# Tuning a minibinder against a bacterial DM2 domain

The starting design is a helical minibinder of 94 residues. It lays helix 4 across its target, a bacterial DM2 domain-containing protein, with helices 1 and 3 adding further contacts.

Target sequence: MAAKNNALNKPVTLSSELENVVGKGPMTRAQVTSKVWEHIKANDLQDANDRRMINPDAKLGAVIGKDQISMFKMTAAVSKHLT

Starting design: SEEEEKEFLRDNISAFEATEEERRRALRILFRILQEAKRRAREREYSDEEIRELVMEVGEEETRGVRNENVNKIIREIYLEIAERLIREKRANQ

Predicted starting complex, target first:
């Protein structure tokens, strides 16, 4: 095992729901993170009154749930869609 | 050791595109998160999920004044790795 301490650079397999948001995998966790943020910005999903909160659209909602969620909790929810 | 912890954090930060200033700022904040979470985790016994929640809470506290979005993004991704490191250390010490 070529164990690195940096899981963020290891390619991961994505769920179908996550691929709808970020594109086909495999890709690294760091790449997933950047692409989720591109989606959020492109679709203006940050809450106007509290930019630390995300209001999901339908695609992102399939991954993180449909309710408003903090940015930190969103990261944990996305990680559940990686293998 | 603190040096091992800093190398762990630098390695994780290297996964992201960032300026040197953003990397230094992310390192400082992440190190504070790690040290504070360790301090709180020593005060009582925490389950694995409680450790994840603890690190998330500390991360939210330590980023409250951070306006750089790239630095915030980096911190939000790496706190999960901090949590997993602390969980592994807890298990190794049992």

Nothing here is measured in a lab: the structures are predicted, and each effect is judged from the computed interface.

Binder M56, E60, I75, R76 and Y79 gather around target F72. Binder N12, A15 and F16 cover target L8, and binder E81 forms a salt bridge with target R29. All mutations are in the binder, and each round starts from the working design, the best so far.

## 1. Position 60

The run opens with E to W at position 60, in helix 3, where the glutamate rests against target F72. The mutation is predicted to impair binding and is dropped. The tryptophan cannot be placed reliably, so its contacts offer no explanation.

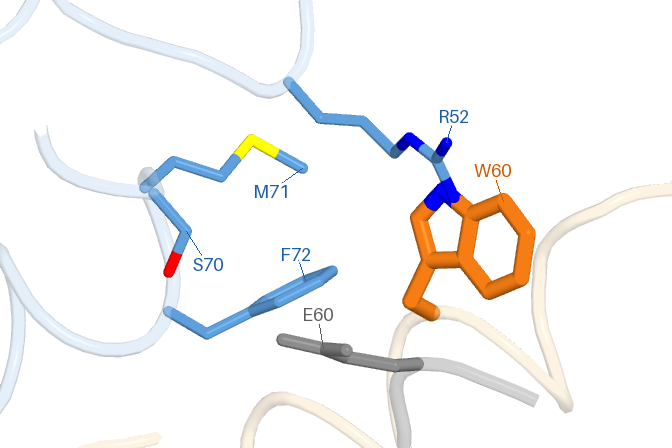
E to W at position 60, with the old side chain gray, the new one orange, and target R52, S70, M71 and F72 blue. Here and below, any dashes link polar atoms that lie close in one sampled model; the text follows the consensus of the predictions, so the two can differ.

## 2. Positions 73 and 79

Helix 4 takes K to M at position 73 and Y to T at position 79. K73 lies against target T33 and W37, while Y79 touches target F72 and hydrogen-bonds to its backbone. Predicted binding is greatly improved, and both mutations enter the working design.

M73 now meets target T33 and S34, and T79 still touches target F72 without the hydrogen bond. A smaller residue at 79 may let the helix settle better, but neither mutation is tested alone.

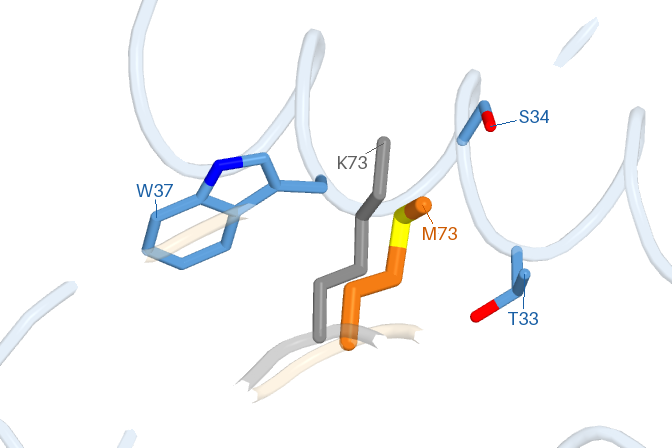
K to M at position 73, with target T33, S34 and W37.

## 3. Position 63

T to V at position 63 replaces a helix 3 threonine that only grazes target F72. This is predicted to destabilize the complex severely, so T63 stays. Valine finds no lasting contact, and binder E60 loses a hydrogen bond to target S70. Since the two side chains are similar in size, the missing hydroxyl is the likely cause.

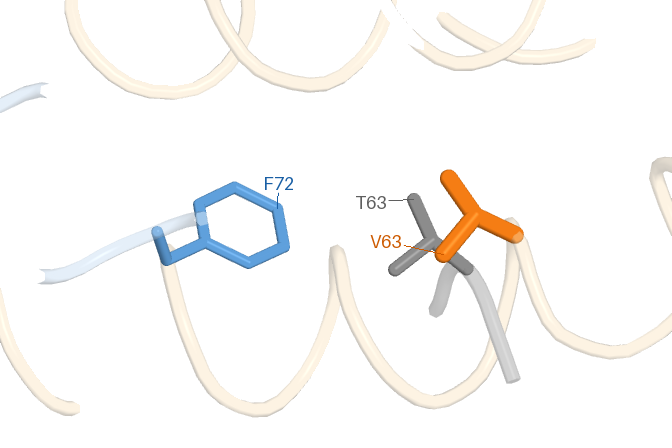
T to V at position 63, with target F72.

## 4. Position 60

Next comes E to L at position 60, where the glutamate hydrogen-bonds to target S70 and leans on target F72. Predicted binding is reduced, and E60 is retained. Leucine still touches target F72 and reaches target R52, but its side chain cannot accept a hydrogen bond. Together with the tryptophan result, this suggests that the carboxylate matters.

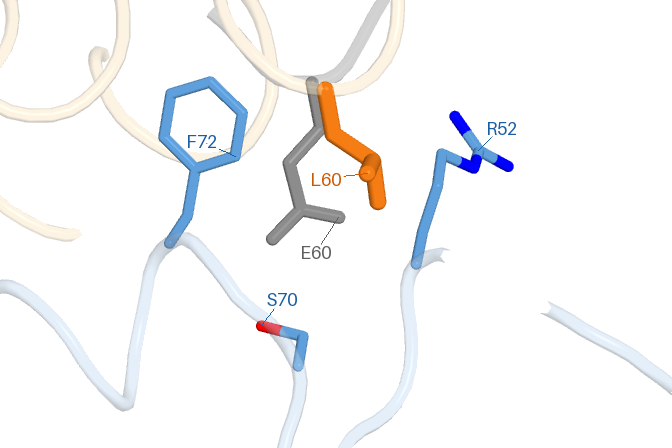
E to L at position 60, with target R52, S70 and F72.

## 5. Position 77

E to F at position 77 changes a helix 4 residue that touches target L8 and T33 and pairs with target R29. The mutation is predicted to impair binding badly and is discarded. No dependable pose emerges, so blaming the loss of the salt bridge is only an inference.

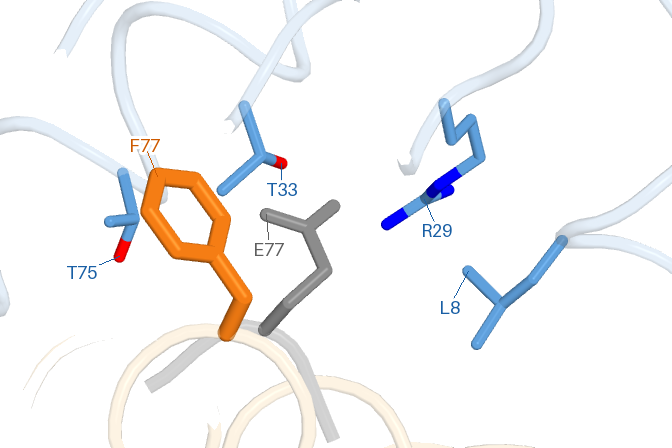
E to F at position 77, with target L8, R29, T33 and T75.

## 6. Positions 63 and 81

This round combines T to F at position 63 with E to V at position 81. T63 brushes target F72, while E81 touches target L8 and forms a salt bridge with target R29. Predicted binding is sharply reduced, and neither is kept.

F63 reaches target M71 and F72, and V81 holds target L8 but gives up the salt bridge. Either loss of a polar group could be responsible.

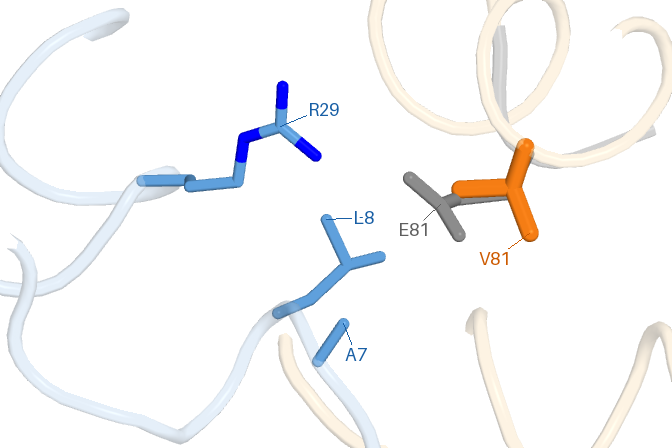
E to V at position 81, with target A7, L8 and R29.

## 7. Position 75

I to Y at position 75 alters a helix 4 residue at the fringe of target F72. It is predicted to destabilize the complex strongly, leaving I75 in place. Tyrosine makes no consistent target contact, and neighbouring binder R76 loses touch with target T75. The ring may disturb how the helix sits.

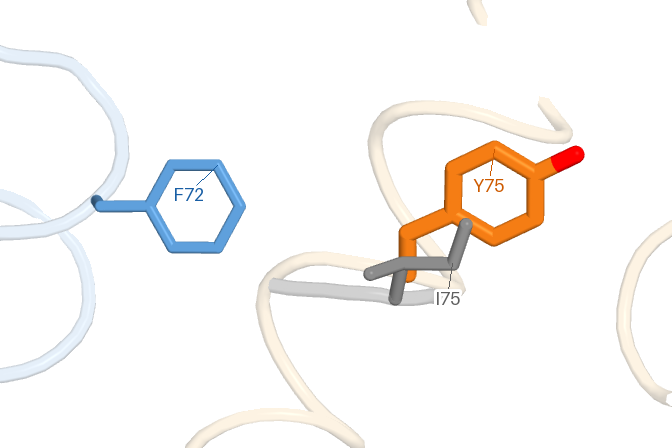
I to Y at position 75, with target F72.

## 8. Positions 15 and 75

A to Y at position 15, in helix 1, comes with I to L at position 75. A15 sits against target L8, and I75 skims target F72. The pair is predicted to impair binding greatly and is set aside.

L75 remains marginal, while Y15 meets target N6 and N9 instead of L8, and binder D11 loses its backbone hydrogen bond to target N6. Crowding by tyrosine is plausible, though leucine may contribute.

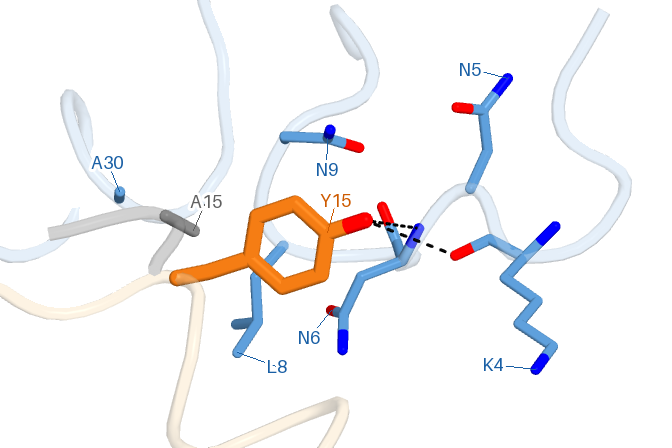
A to Y at position 15, with target residues including N6, L8 and N9.

## 9. Position 59

G to V at position 59 adds a side chain where helix 3 just reaches target F72. Predicted binding is much reduced, so glycine stays. Valine gains no stable contact, and the hydrogen bond between binder E60 and target S70 disappears. There may be no room for a branched side chain.

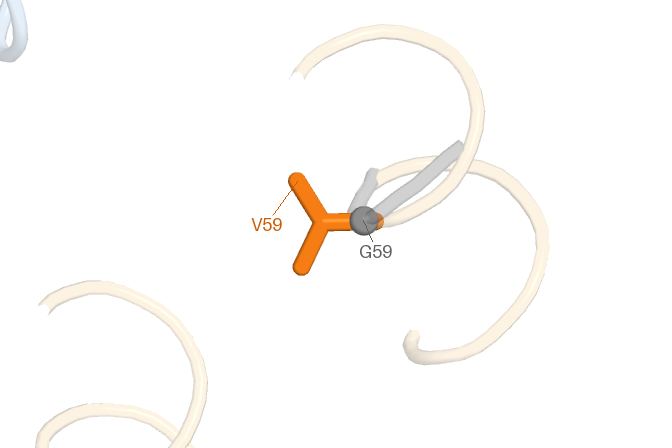
G to V at position 59, with the old binder laid onto the new pose and no target residue near enough to draw.

## 10. Position 76

R to S at position 76 shortens a helix 4 side chain lying across target M71, F72 and T75. The mutation is predicted to stabilize the complex and joins the working design.

Serine still touches target M71 and F72 and hydrogen-bonds to target T75. Binder T63 also gains hydrogen bonds to target R52, and binder R64 no longer sits close to that like charge. Removing the bulky arginine probably allows a closer fit.

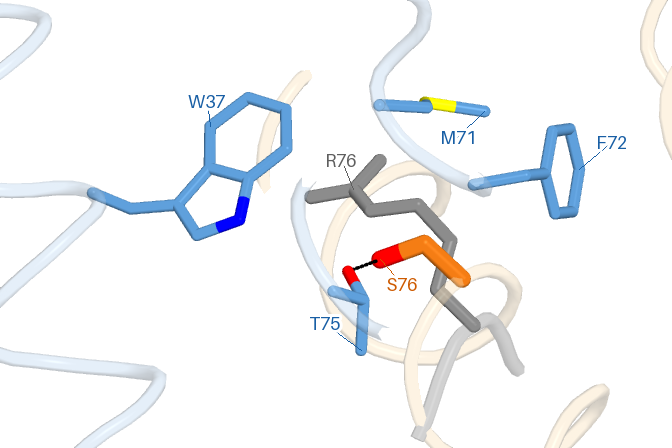
R to S at position 76, with target W37, M71, F72 and T75.

## 11. Position 15

A to N at position 15 replaces the methyl group resting on target L8. Predicted binding is essentially unchanged, and alanine remains. Asparagine keeps that contact and hydrogen-bonds to target N6, perhaps gaining only as much as it gives up in bonds to water.

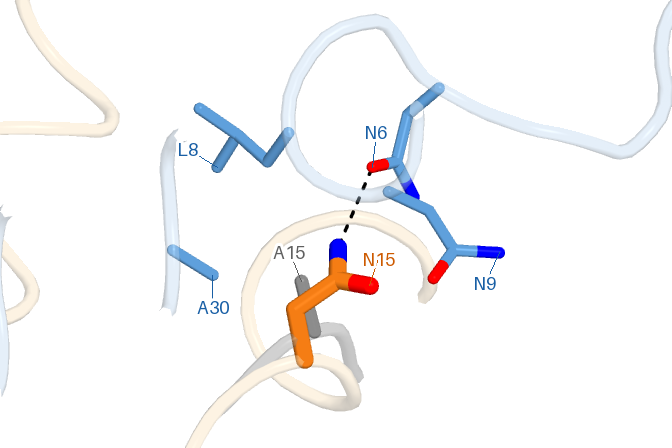
A to N at position 15, with target N6, L8, N9 and A30.

## 12. Positions 64 and 73

R to E at position 64 accompanies M to E at position 73. R64, in a loop, scarcely reaches target R52, while M73 covers target T33, S34 and W37. Together they leave predicted binding about the same, and neither is adopted.

E64 stays peripheral, and E73 hydrogen-bonds to target S34 while still touching target W37. Both sites seem tolerant, unless opposing effects cancel.

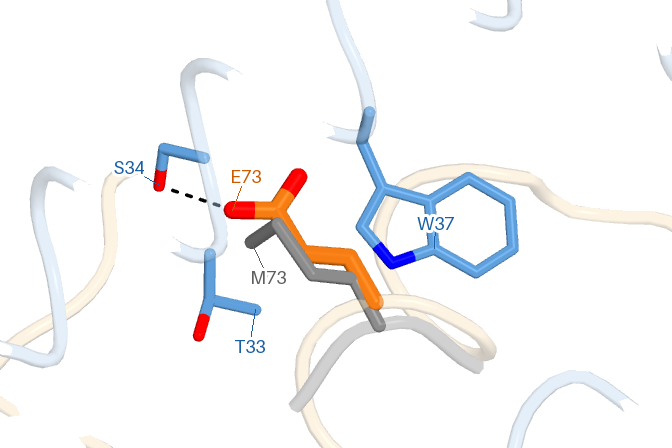
M to E at position 73, with target T33, S34 and W37.

## 13. Position 69

E to D at position 69 shortens a helix 4 residue that touches target K41, hydrogen-bonds to target Q46 and forms a salt bridge with target R51. This is predicted to improve binding and is carried forward.

Aspartate keeps those partners and also touches target W37, while binder D11 gains a hydrogen bond to target N6. The shorter side chain may hold the same polar network with less flexibility to lose.

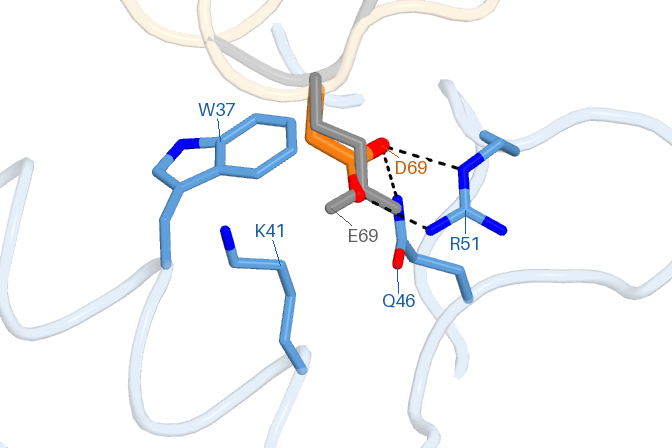
E to D at position 69, with target W37, K41, Q46 and R51.

## 14. Position 11

In helix 1, D to I at position 11 replaces a residue that touches target K4 and hydrogen-bonds to target N6. Predicted binding hardly changes, and D11 stays. Isoleucine loses the side-chain hydrogen bond but preserves the backbone one and the packing against target N6, which may be enough.

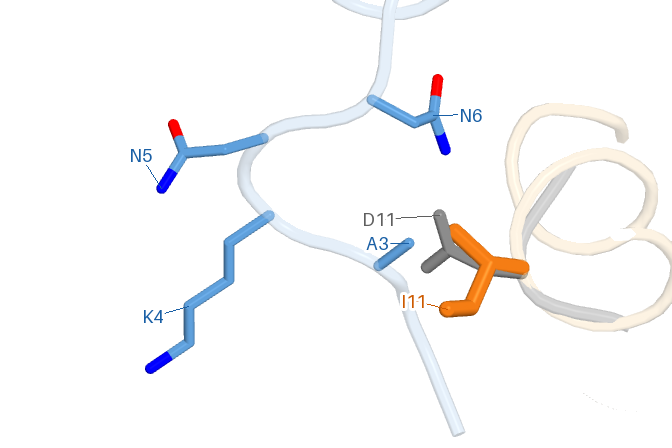
D to I at position 11, with target A3, K4, N5 and N6.

## 15. Positions 12 and 81

N to L at position 12 is paired with E to W at position 81. N12 touches target N6 and L8, and E81 touches target L8 and pairs with target R29. The complex is predicted to be about as stable as before, so neither is retained.

L12 keeps target L8, and W81 spreads over target A7, L8 and R29. That broader packing, which valine lacked, may offset the lost salt bridge.

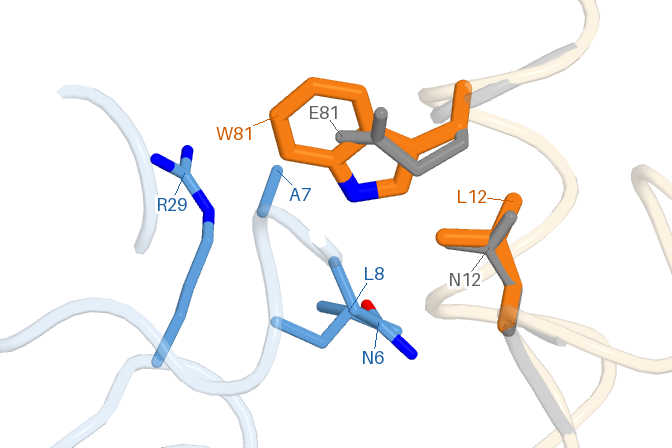
E to W at position 81 and N to L at position 12, with target N6, A7, L8 and R29.

## 16. Positions 73 and 76

M to K at position 73 comes with S to A at position 76. M73 lies over target T33, S34 and W37, while S76 touches target M71 and hydrogen-bonds to target T75. Predicted binding is effectively unchanged, and the working design stands.

Lysine keeps the same neighbours and hydrogen-bonds to target S34, and alanine still meets target M71. Small size may therefore matter more than the hydroxyl at 76. The tolerated return of lysine also hints that position 79 drove the gain in round 2, though paired mutations cannot establish it.

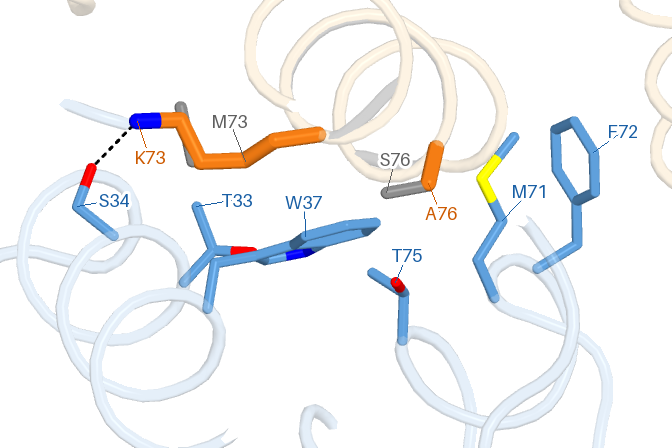
M to K at position 73 and S to A at position 76, with target T33, S34, W37, M71, F72 and T75.

## What this target wants

The best design, reached in round 13, carries D69, M73, S76 and T79, all in helix 4. Its predicted binding is greatly improved over the start, and its interface is modelled with confidence.

Final design: SEEEEKEFLRDNISAFEATEEERRRALRILFRILQEAKRRAREREYSDEEIRELVMEVGEEETRGVRNDNVNMIISEITLEIAERLIREKRANQ

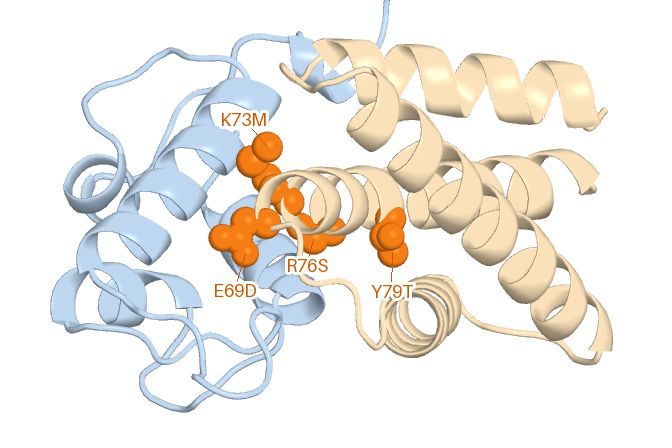
The final complex, with the target pale blue, the binder pale orange and the side chains that differ from the start as orange spheres.

The predictions favor a helix 4 with compact side chains facing target M71, F72 and T75: a small residue at 76 and probably threonine at 79, with M56, I75 and L80 supplying nonpolar packing. Around that patch they favor polar binder residues, with D69 meeting target Q46 and R51, E77 meeting target R29, E60 meeting target S70 and T63 meeting target R52.

Binder positions 11, 12, 64 and 73 look more permissive, and 81 appears to accept glutamate or tryptophan, although much of that evidence comes from paired mutations. The predictions argue against hydrophobic replacements at 60, 63 and 77, and against added bulk at 59, at 75 and possibly, beyond the size of asparagine, at 15.